# Design review of a nanobody against glutaredoxin

The target was glutaredoxin from Enterobacteriaceae.

Target sequence: MKLYIYDHCPYCLKARMIFGLKNIPVELHVLLNDDAETPTRMVGQKQVPILQKDDSRYMPESMDIVHYVDKLDGKPLLTGKRSPCH

Starting nanobody, numbered sequentially along its chain: DVQLVESGGGLVQPGGSLRLSCAASGFTHGINSMGWFRQAPGKEREFIGLIMLNVGEIFYAVSEKGRFTISRDNSKNTLYLQMNSLRPEDTAVYYCAATSVYRSSGVQANYFKYWGQGTLVTVSS

Computed backbone of the complex, before any changes:
Amino acid sequence: MKLYIYDHCPYCLKARMIFGLKNIPVELHVLLNDDAETPTRMVGQKQVPILQKDDSRYMPESMDIVHYVDKLDGKPLLTGKRSPCH
Amino acid sequence: DVQLVESGGGLVQPGGSLRLSCAASGFTHGINSMGWFRQAPGKEREFIGLIMLNVGEIFYAVSEKGRFTISRDNSKNTLYLQMNSLRPEDTAVYYCAATSVYRSSGVQANYFKYWGQGTLVTVSS
């Protein structure tokens, strides 16, 4: 899996956090902070983090990525829907 | 230099409450996240929850069932764990952990790089 991020991006740190907590490997791809073209090509808008799954499909939204990765091993670590607003 | 010091552990009766503290010092580049873990005798270390300081979000382990609350003093690098309705199976050494803000390639390593020495909580009738 590949994770596309900007440097110093708080929402990107959230997506990286779940990979670290579950010890799941991911390739980090750091985009230039002014690169709007690449995210727009992937998910239709300038927004990171973006996860590229092993089937090559793209997933935006940091909390959707956290939820997806948390479930990958069949052993969810984090509580569901009780997250505070960003 | 970097130091995490837990306090507040001790003996408590079942159904009781206890508040743990973790004081962090020596983090020259700031702290990205702080969290709580515990390890009961003969068991693997168990995640309790964490706070991501830059986004202000708290994440709890699914196993916690709402009995524990993580909070922080915004003016200090101090993390709290409020534990309520304690049961004998909550008996463990409780660890504070932290990670600093930095660029990272390869996230195969443990998320938390800094650990305290732990504080013992014993819940016994």
């Amino acid at each position: 899996m590949k994770l596309y991020i900007y440097d110093h991006c708080p929402y990107c740190l959230k997506a990286r956090m779940i990979f670290g907590l579950k010890n799941i490997p991911v390739e980090l791809h750091v985009l230039l902070n002014d690169d709007a073209e690449t995210p727009t090509r992937m998910v239709g808008q300038k927004q990171v983090p973006i996860l590229q799954k092993d089937d090559s499909r793209y997933m935006p939204e940091s909390m959707d990525i956290v939820h997806y990765v948390d479930k990958l091993d069949g052993k969810p670590l984090l509580t569901g829907k009780r997250s505070p607003c960003h | 230099d970097v130091q995490l010091v837990e306090s507040g552990g001790g003996l408590v009766q079942p159904g009781g409450s206890l508040r743990l503290s973790c004081a962090a010092s020596g983090f020259t580049h700031g702290i990205n996240s702080m969290g709580w873990f515990r390890q009961a005798p003969g068991k693997e270390r168990e995640f309790i929850g964490l706070i991501m300081l830059n986004v202000g979000e708290i994440f709890y382990a699914v196993s916690e069932k709402g009995r524990f609350t993580i909070s922080r003093d915004n003016s200090k690098n101090t993390l709290y764990l409020q534990m309520n309705s304690l049961r004998p199976e909550d008996t463990a050494v409780y660890y504070c952990a932290a990670t600093s803000v930095y660029r990272s390639s390869g996230v195969q390593a443990n998320y938390f790089k800094y650990w305290g020495q732990g504080t013992l909580v014993t819940v016994s009738s």

All structures and changes in binding were computed, not measured.

## N32D and R103L

Following N32D and R103L, the binder was predicted to bind far less tightly than the starting design. Its Asn32 in CDR1 had grazed target Leu13, and Arg103 in CDR3 had formed a salt bridge with target Asp7. The variant could not be placed reliably, so the cause remained uncertain. Neither mutation was kept.

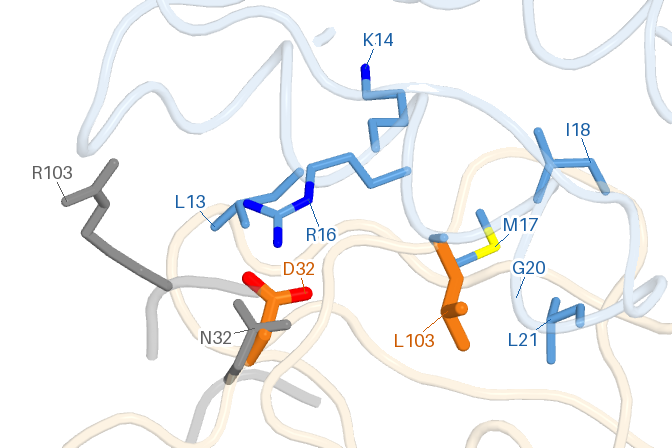
N32D and R103L laid onto the earlier pose near target Leu13, Arg16 and Met17, with old side chains gray, new ones orange and target residues blue. Each close-up shows one of several predicted models, with close polar atoms joined by dashes; a bond that most other predictions lack is treated as absent in the text.

## V55L and A109E

With V55L and A109E, binding was expected to be better, and both were carried forward. In CDR2, Val55 had rested on target Pro10, whereas the longer Leu55 also reached Tyr11. Binder Ala109 had brushed target Gly20 and Asn23, but Glu109 found no lasting partner. Added hydrophobic contact at 55 seemed the likelier cause, though neither mutation was tested alone.

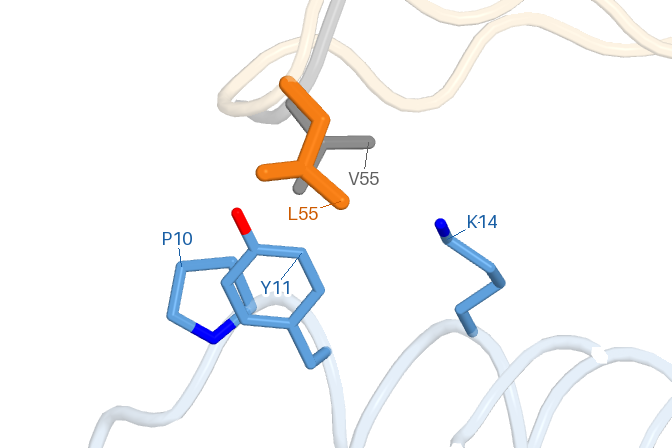
V55L beside target Pro10, Tyr11 and Lys14.

## Y102E and Y111L

With Y102E and Y111L in CDR3, predicted binding stayed about level, and neither was kept. Binder Tyr102 had no stable contact, and Glu102 only grazed target Arg16. Binder Tyr111 had packed against target Arg16 and Met17, while Leu111 met Met17 and Gly20, possibly an even trade.

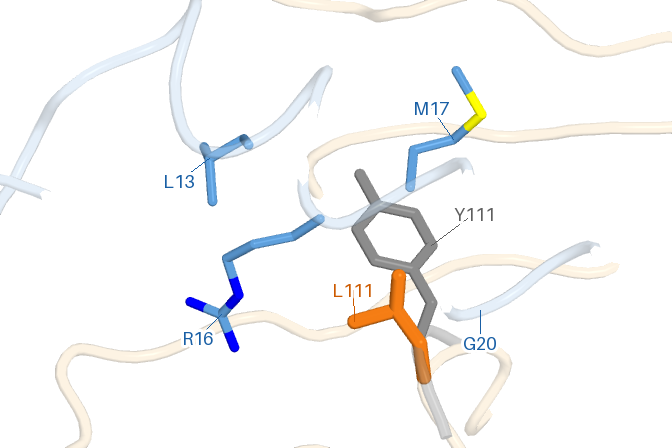
Y111L among target Leu13, Arg16, Met17 and Gly20.

## N32Q and Y102R

Carrying N32Q and Y102R, the variant was predicted to bind like the best design so far, which stood. Binder Gln32 lay against target Leu13 as Asn32 had, and Arg102 gained a backbone hydrogen bond to target Arg16. Binder Ser104 lost its own bond to that arginine, perhaps cancelling any gain.

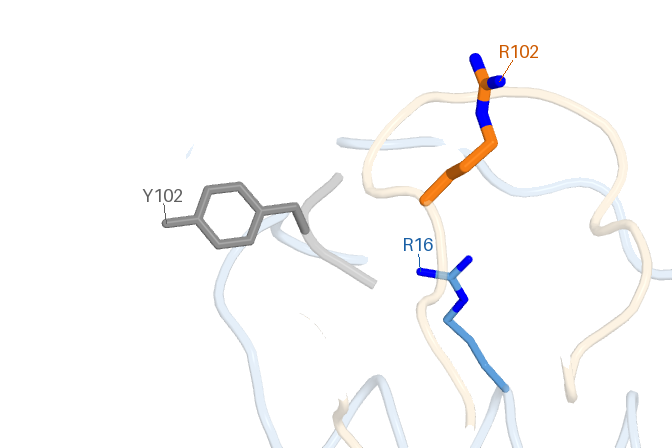
Y102R near target Arg16, with the old binder laid onto the new pose.

## L55Y and E57D

The predicted effect of L55Y and E57D on affinity was detrimental, and both were dropped. Binder Tyr55 kept target Pro10 but lost Tyr11. Also in CDR2, Glu57 had packed against target Lys14 and formed salt bridges with Lys14 and Arg82; the shorter Asp57 retained only the Lys14 bridge. Either loss could have been responsible.

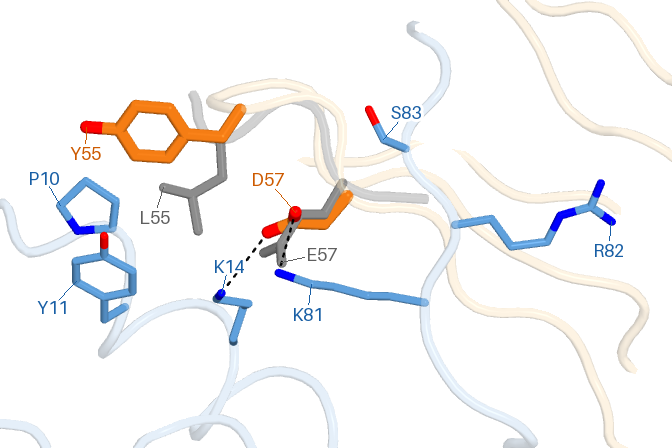
L55Y and E57D with target Pro10, Tyr11, Lys14 and Arg82.

## L55F and Y111F

Following L55F and Y111F, the binder was predicted to bind more tightly, and both were kept. Its Phe55 preserved the contacts with target Pro10 and Tyr11. Its Phe111 added target Leu13 to Arg16 and Met17, while binder Val107 picked up target Pro25. Nonpolar rings plausibly suited these helical surfaces, but their contributions were not separated.

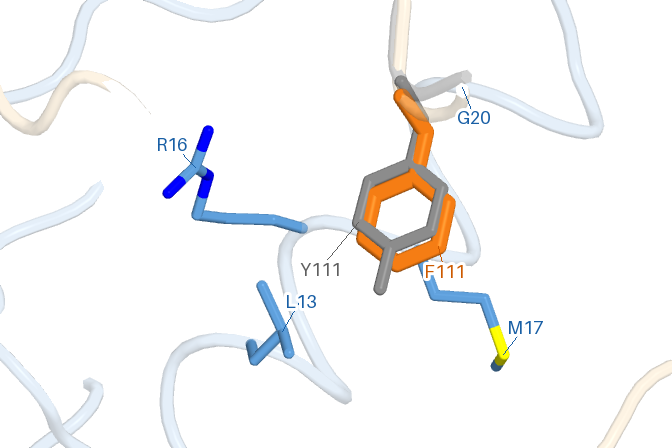
Y111F against target Leu13, Arg16 and Met17.

## M52D and V107T

With M52D and V107T, binding was expected to be poorer, and neither was retained. Met52 in CDR2 had packed against target Leu13 and Lys14, whereas Asp52 scarcely reached Lys14 despite its opposite charge. In CDR3, Thr107 gave up target Pro25 for faint contacts with Val26 and Glu27. Lost hydrophobic packing may have outweighed the contacts gained elsewhere.

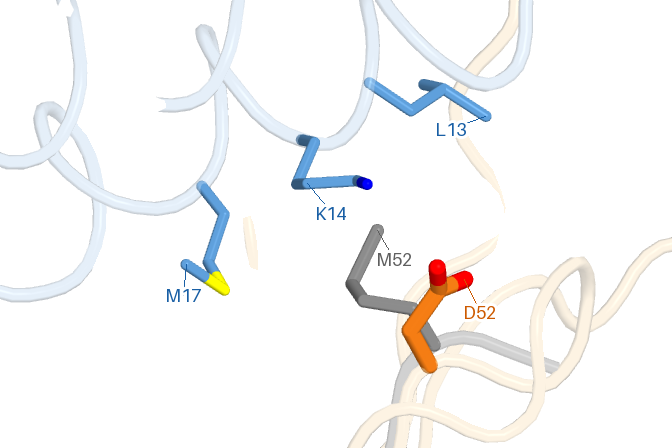
M52D near target Leu13, Lys14 and Met17.

## I58K

Carrying I58K, the variant was modelled as binding like the best design so far and was not adopted. Ile58 in CDR2 had skimmed the target loop from Lys81 to Ser83. Lys58 made a backbone hydrogen bond to target Ser83, which apparently added little.

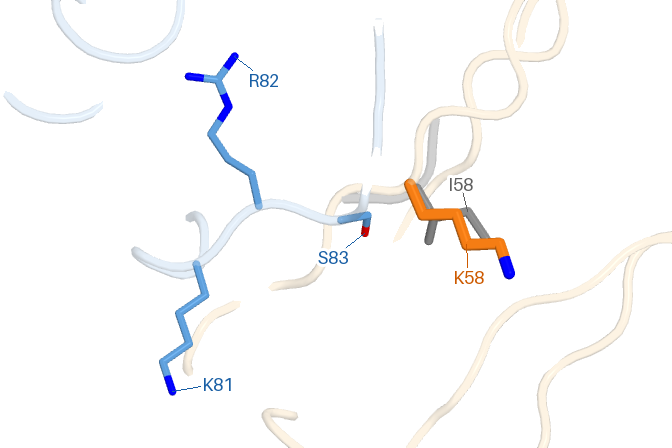
I58K beside target Lys81, Arg82 and Ser83.

## F111W

The predicted effect of F111W on affinity was beneficial, making this the best design so far. Binder Trp111 kept target Leu13, Arg16 and Met17 and added Gly20, while neighboring Phe112 packed against target Leu21. Glycine leaves an open patch on a helix, which the broader indole ring probably covered better.

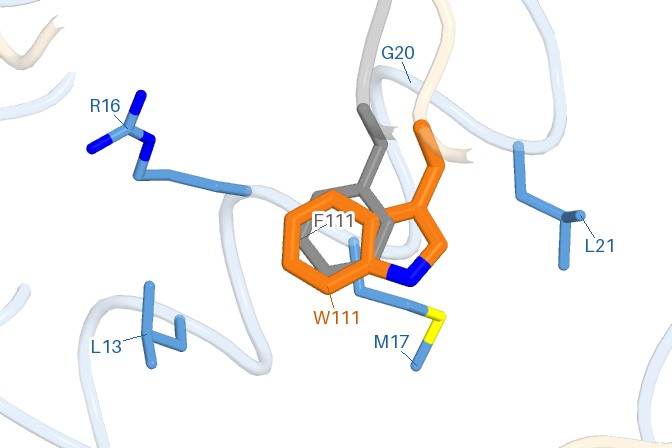
F111W among target Leu13, Arg16, Met17, Gly20 and Leu21.

## E57M and N110R

With E57M and N110R, predicted binding fell sharply, and both were discarded. Binder Glu57 had paired with target Lys14, while Asn110 in CDR3 had lightly touched target Gly20 and Asn23. No dependable pose emerged. Methionine cannot form a salt bridge, but Arg110 may also have contributed.

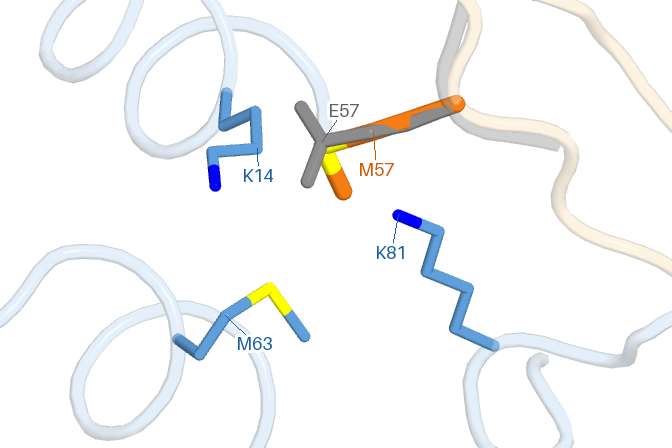
E57M laid onto the earlier pose near target Lys14, Met63 and Lys81.

## E57K

Following E57K, the binder was predicted to bind far less tightly, and the mutation was rejected. The variant had no reliable pose, but it isolated binder position 57. Reversing the charge presumably turned attraction to target Lys14 into repulsion.

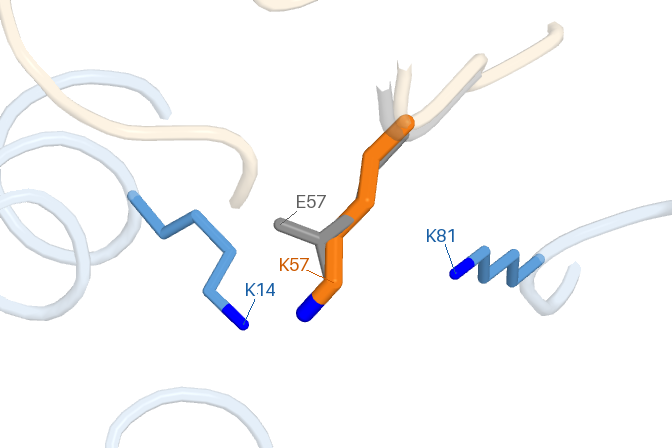
E57K laid onto the earlier pose near target Lys14 and Lys81.

## M52E and I58K

With M52E and I58K, binding was expected to be much poorer, and neither was kept. Binder Met52 had nestled against target Leu13, Lys14 and Met17, while Ile58 only skirted target Lys81 and Arg82. The new pose was uncertain. Since I58K alone had been tolerated earlier, placing a charge in the largely hydrophobic site of Met52 was the likelier problem.

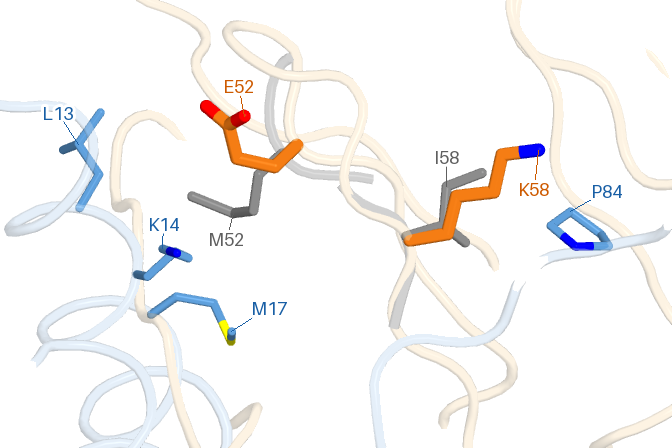
M52E and I58K laid onto the earlier pose near target Leu13, Lys14, Met17 and Pro84.

## Y102H

With Y102H, predicted binding hardly moved, so tyrosine stayed. Binder Tyr102 had no consistent partner, and His102 merely brushed target His8. As in the earlier variants at this position, the side chain appeared to matter little.

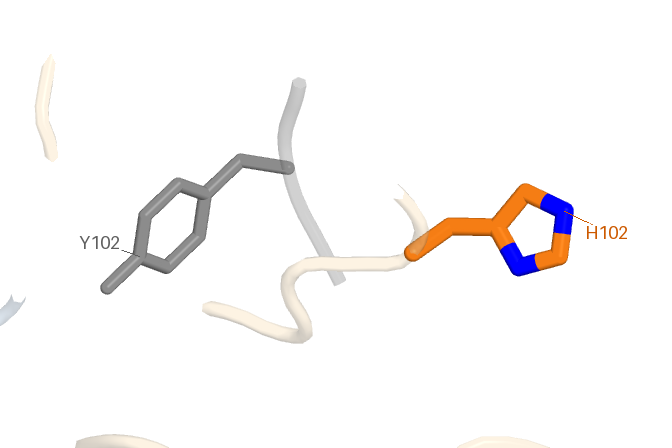
Y102H, with the old binder laid onto the new pose and no target residue close enough to draw.

## F55Y and E57M

Carrying F55Y and E57M, the variant was predicted to bind far worse than the best design so far and was set aside. Binder Tyr55 again touched target Pro10 without Tyr11. Binder Met57 still lay against target Lys14 but had no salt bridge. Both the added hydroxyl and the missing charge were plausible causes.

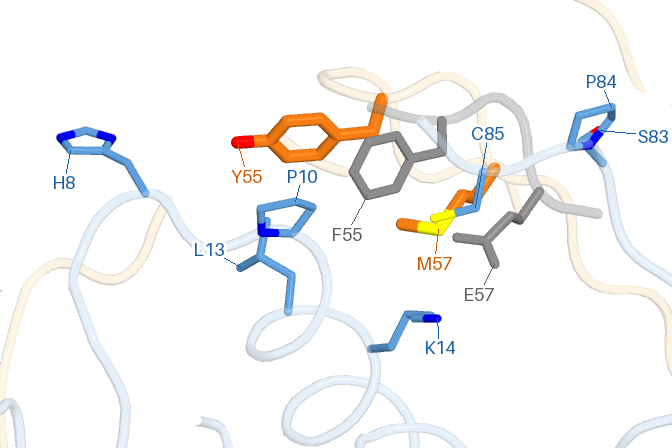
F55Y and E57M with target Pro10, Leu13 and Lys14.

## S105T and W111Y

The predicted effect of S105T and W111Y on affinity was strongly detrimental, and both were dropped. Binder Thr105, like Ser105, made only glancing contact around target Leu28. Binder Tyr111 held target Met17 and Gly20 but lost Leu13 and Arg16, and binder Ser104 lost its hydrogen bonds to target Asp7 and Arg16. The smaller ring was the more probable cause.

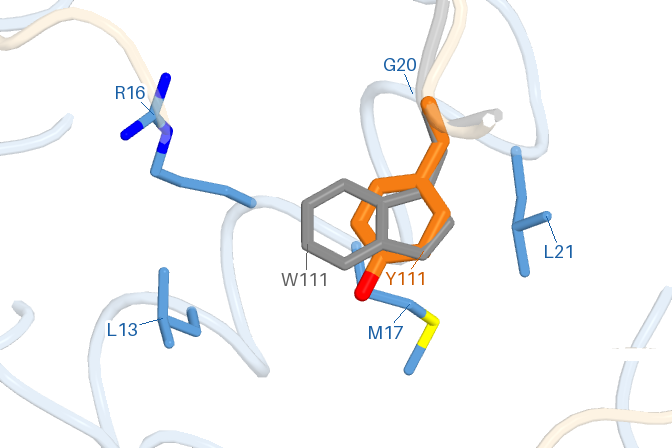
W111Y beside target Leu13, Arg16, Met17 and Gly20.

## R103S and S104D

Following R103S and S104D, the binder was predicted to bind less tightly, and neither was retained. Its Arg103 no longer had a steady contact, whereas Ser103 packed against target Asp7. Binder Asp104 exchanged the serine's hydrogen bonds to target Asp7 and Arg16 for an Arg16 salt bridge. These contacts did not clearly explain the decline, although Asp7 may have repelled the new carboxylate.

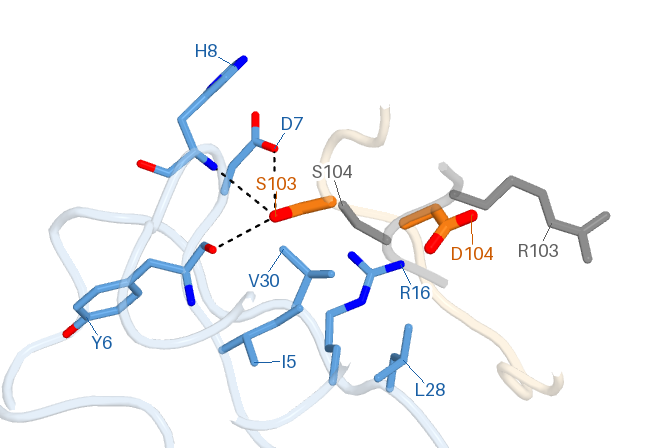
R103S and S104D near target Asp7 and Arg16.

## W111L

With W111L, binding was expected to be much poorer, so tryptophan stayed. Binder Leu111 reached target Met17 and Gly20 but neither Leu13 nor Arg16. Binder Ser104 and Val107 also lost target Arg16 and Pro25, respectively. This single mutation suggested that the large ring both covered the helix and helped position CDR3.

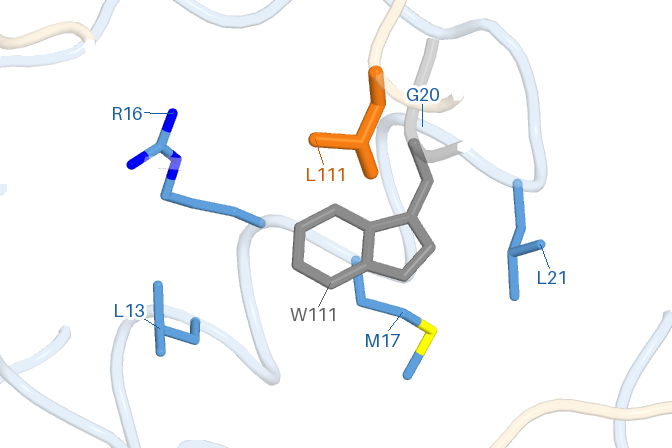
W111L among target Leu13, Arg16, Met17 and Gly20.

## E57Q and Q108E

With E57Q and Q108E, predicted binding went down, and neither was kept. Binder Gln57 replaced the salt bridge to target Lys14 with a hydrogen bond. In CDR3, Glu108 gained a salt bridge to target Arg16 in place of a hydrogen bond, but lost its backbone pairing with target Val26. The new charge pair apparently did not offset the losses.

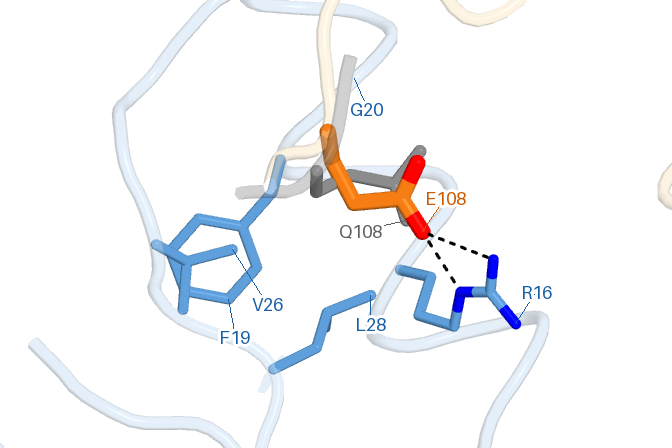
Q108E beside target Arg16, Val26 and Leu28.

## The design with V55F, A109E and Y111W

The best design overall came from the F111W variant and was predicted to bind far better than the start, with moderate confidence in its modelled interface.

Final sequence: DVQLVESGGGLVQPGGSLRLSCAASGFTHGINSMGWFRQAPGKEREFIGLIMLNFGEIFYAVSEKGRFTISRDNSKNTLYLQMNSLRPEDTAVYYCAATSVYRSSGVQENWFKYWGQGTLVTVSS

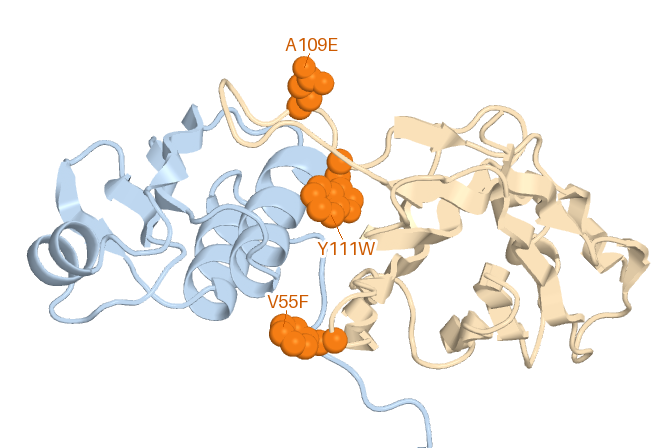
The final complex, with the target pale blue, the binder pale orange and the side chains of V55F, A109E and Y111W as orange spheres.

The predictions most clearly favored two binder residues: tryptophan at 111, spanning target Leu13, Arg16, Met17 and Gly20, and glutamate at 57, paired with target Lys14. Variants with two mutations also pointed toward methionine at 52, a nonpolar side chain such as phenylalanine at 55 over target Pro10 and Tyr11, and, more tentatively, neutral hydrogen bonders at 104 and 108. Glu109 was never shown to help by itself, and positions 58 and 102 looked tolerant.

Binder Phe47, Leu50, Phe59 and Phe112 covered a hydrophobic surface formed by target Met17, Leu21, Met63, Leu77 and Leu78, while binder Tyr60 and Val62 made backbone hydrogen bonds to target Thr79 and Leu77. None of these positions was varied.

The predictions argued against a smaller side chain at binder position 111 and against reversing the charge at 57. On the evidence of paired mutations, they also disfavored shortening or neutralizing Glu57, an acid at 52 and tyrosine at 55.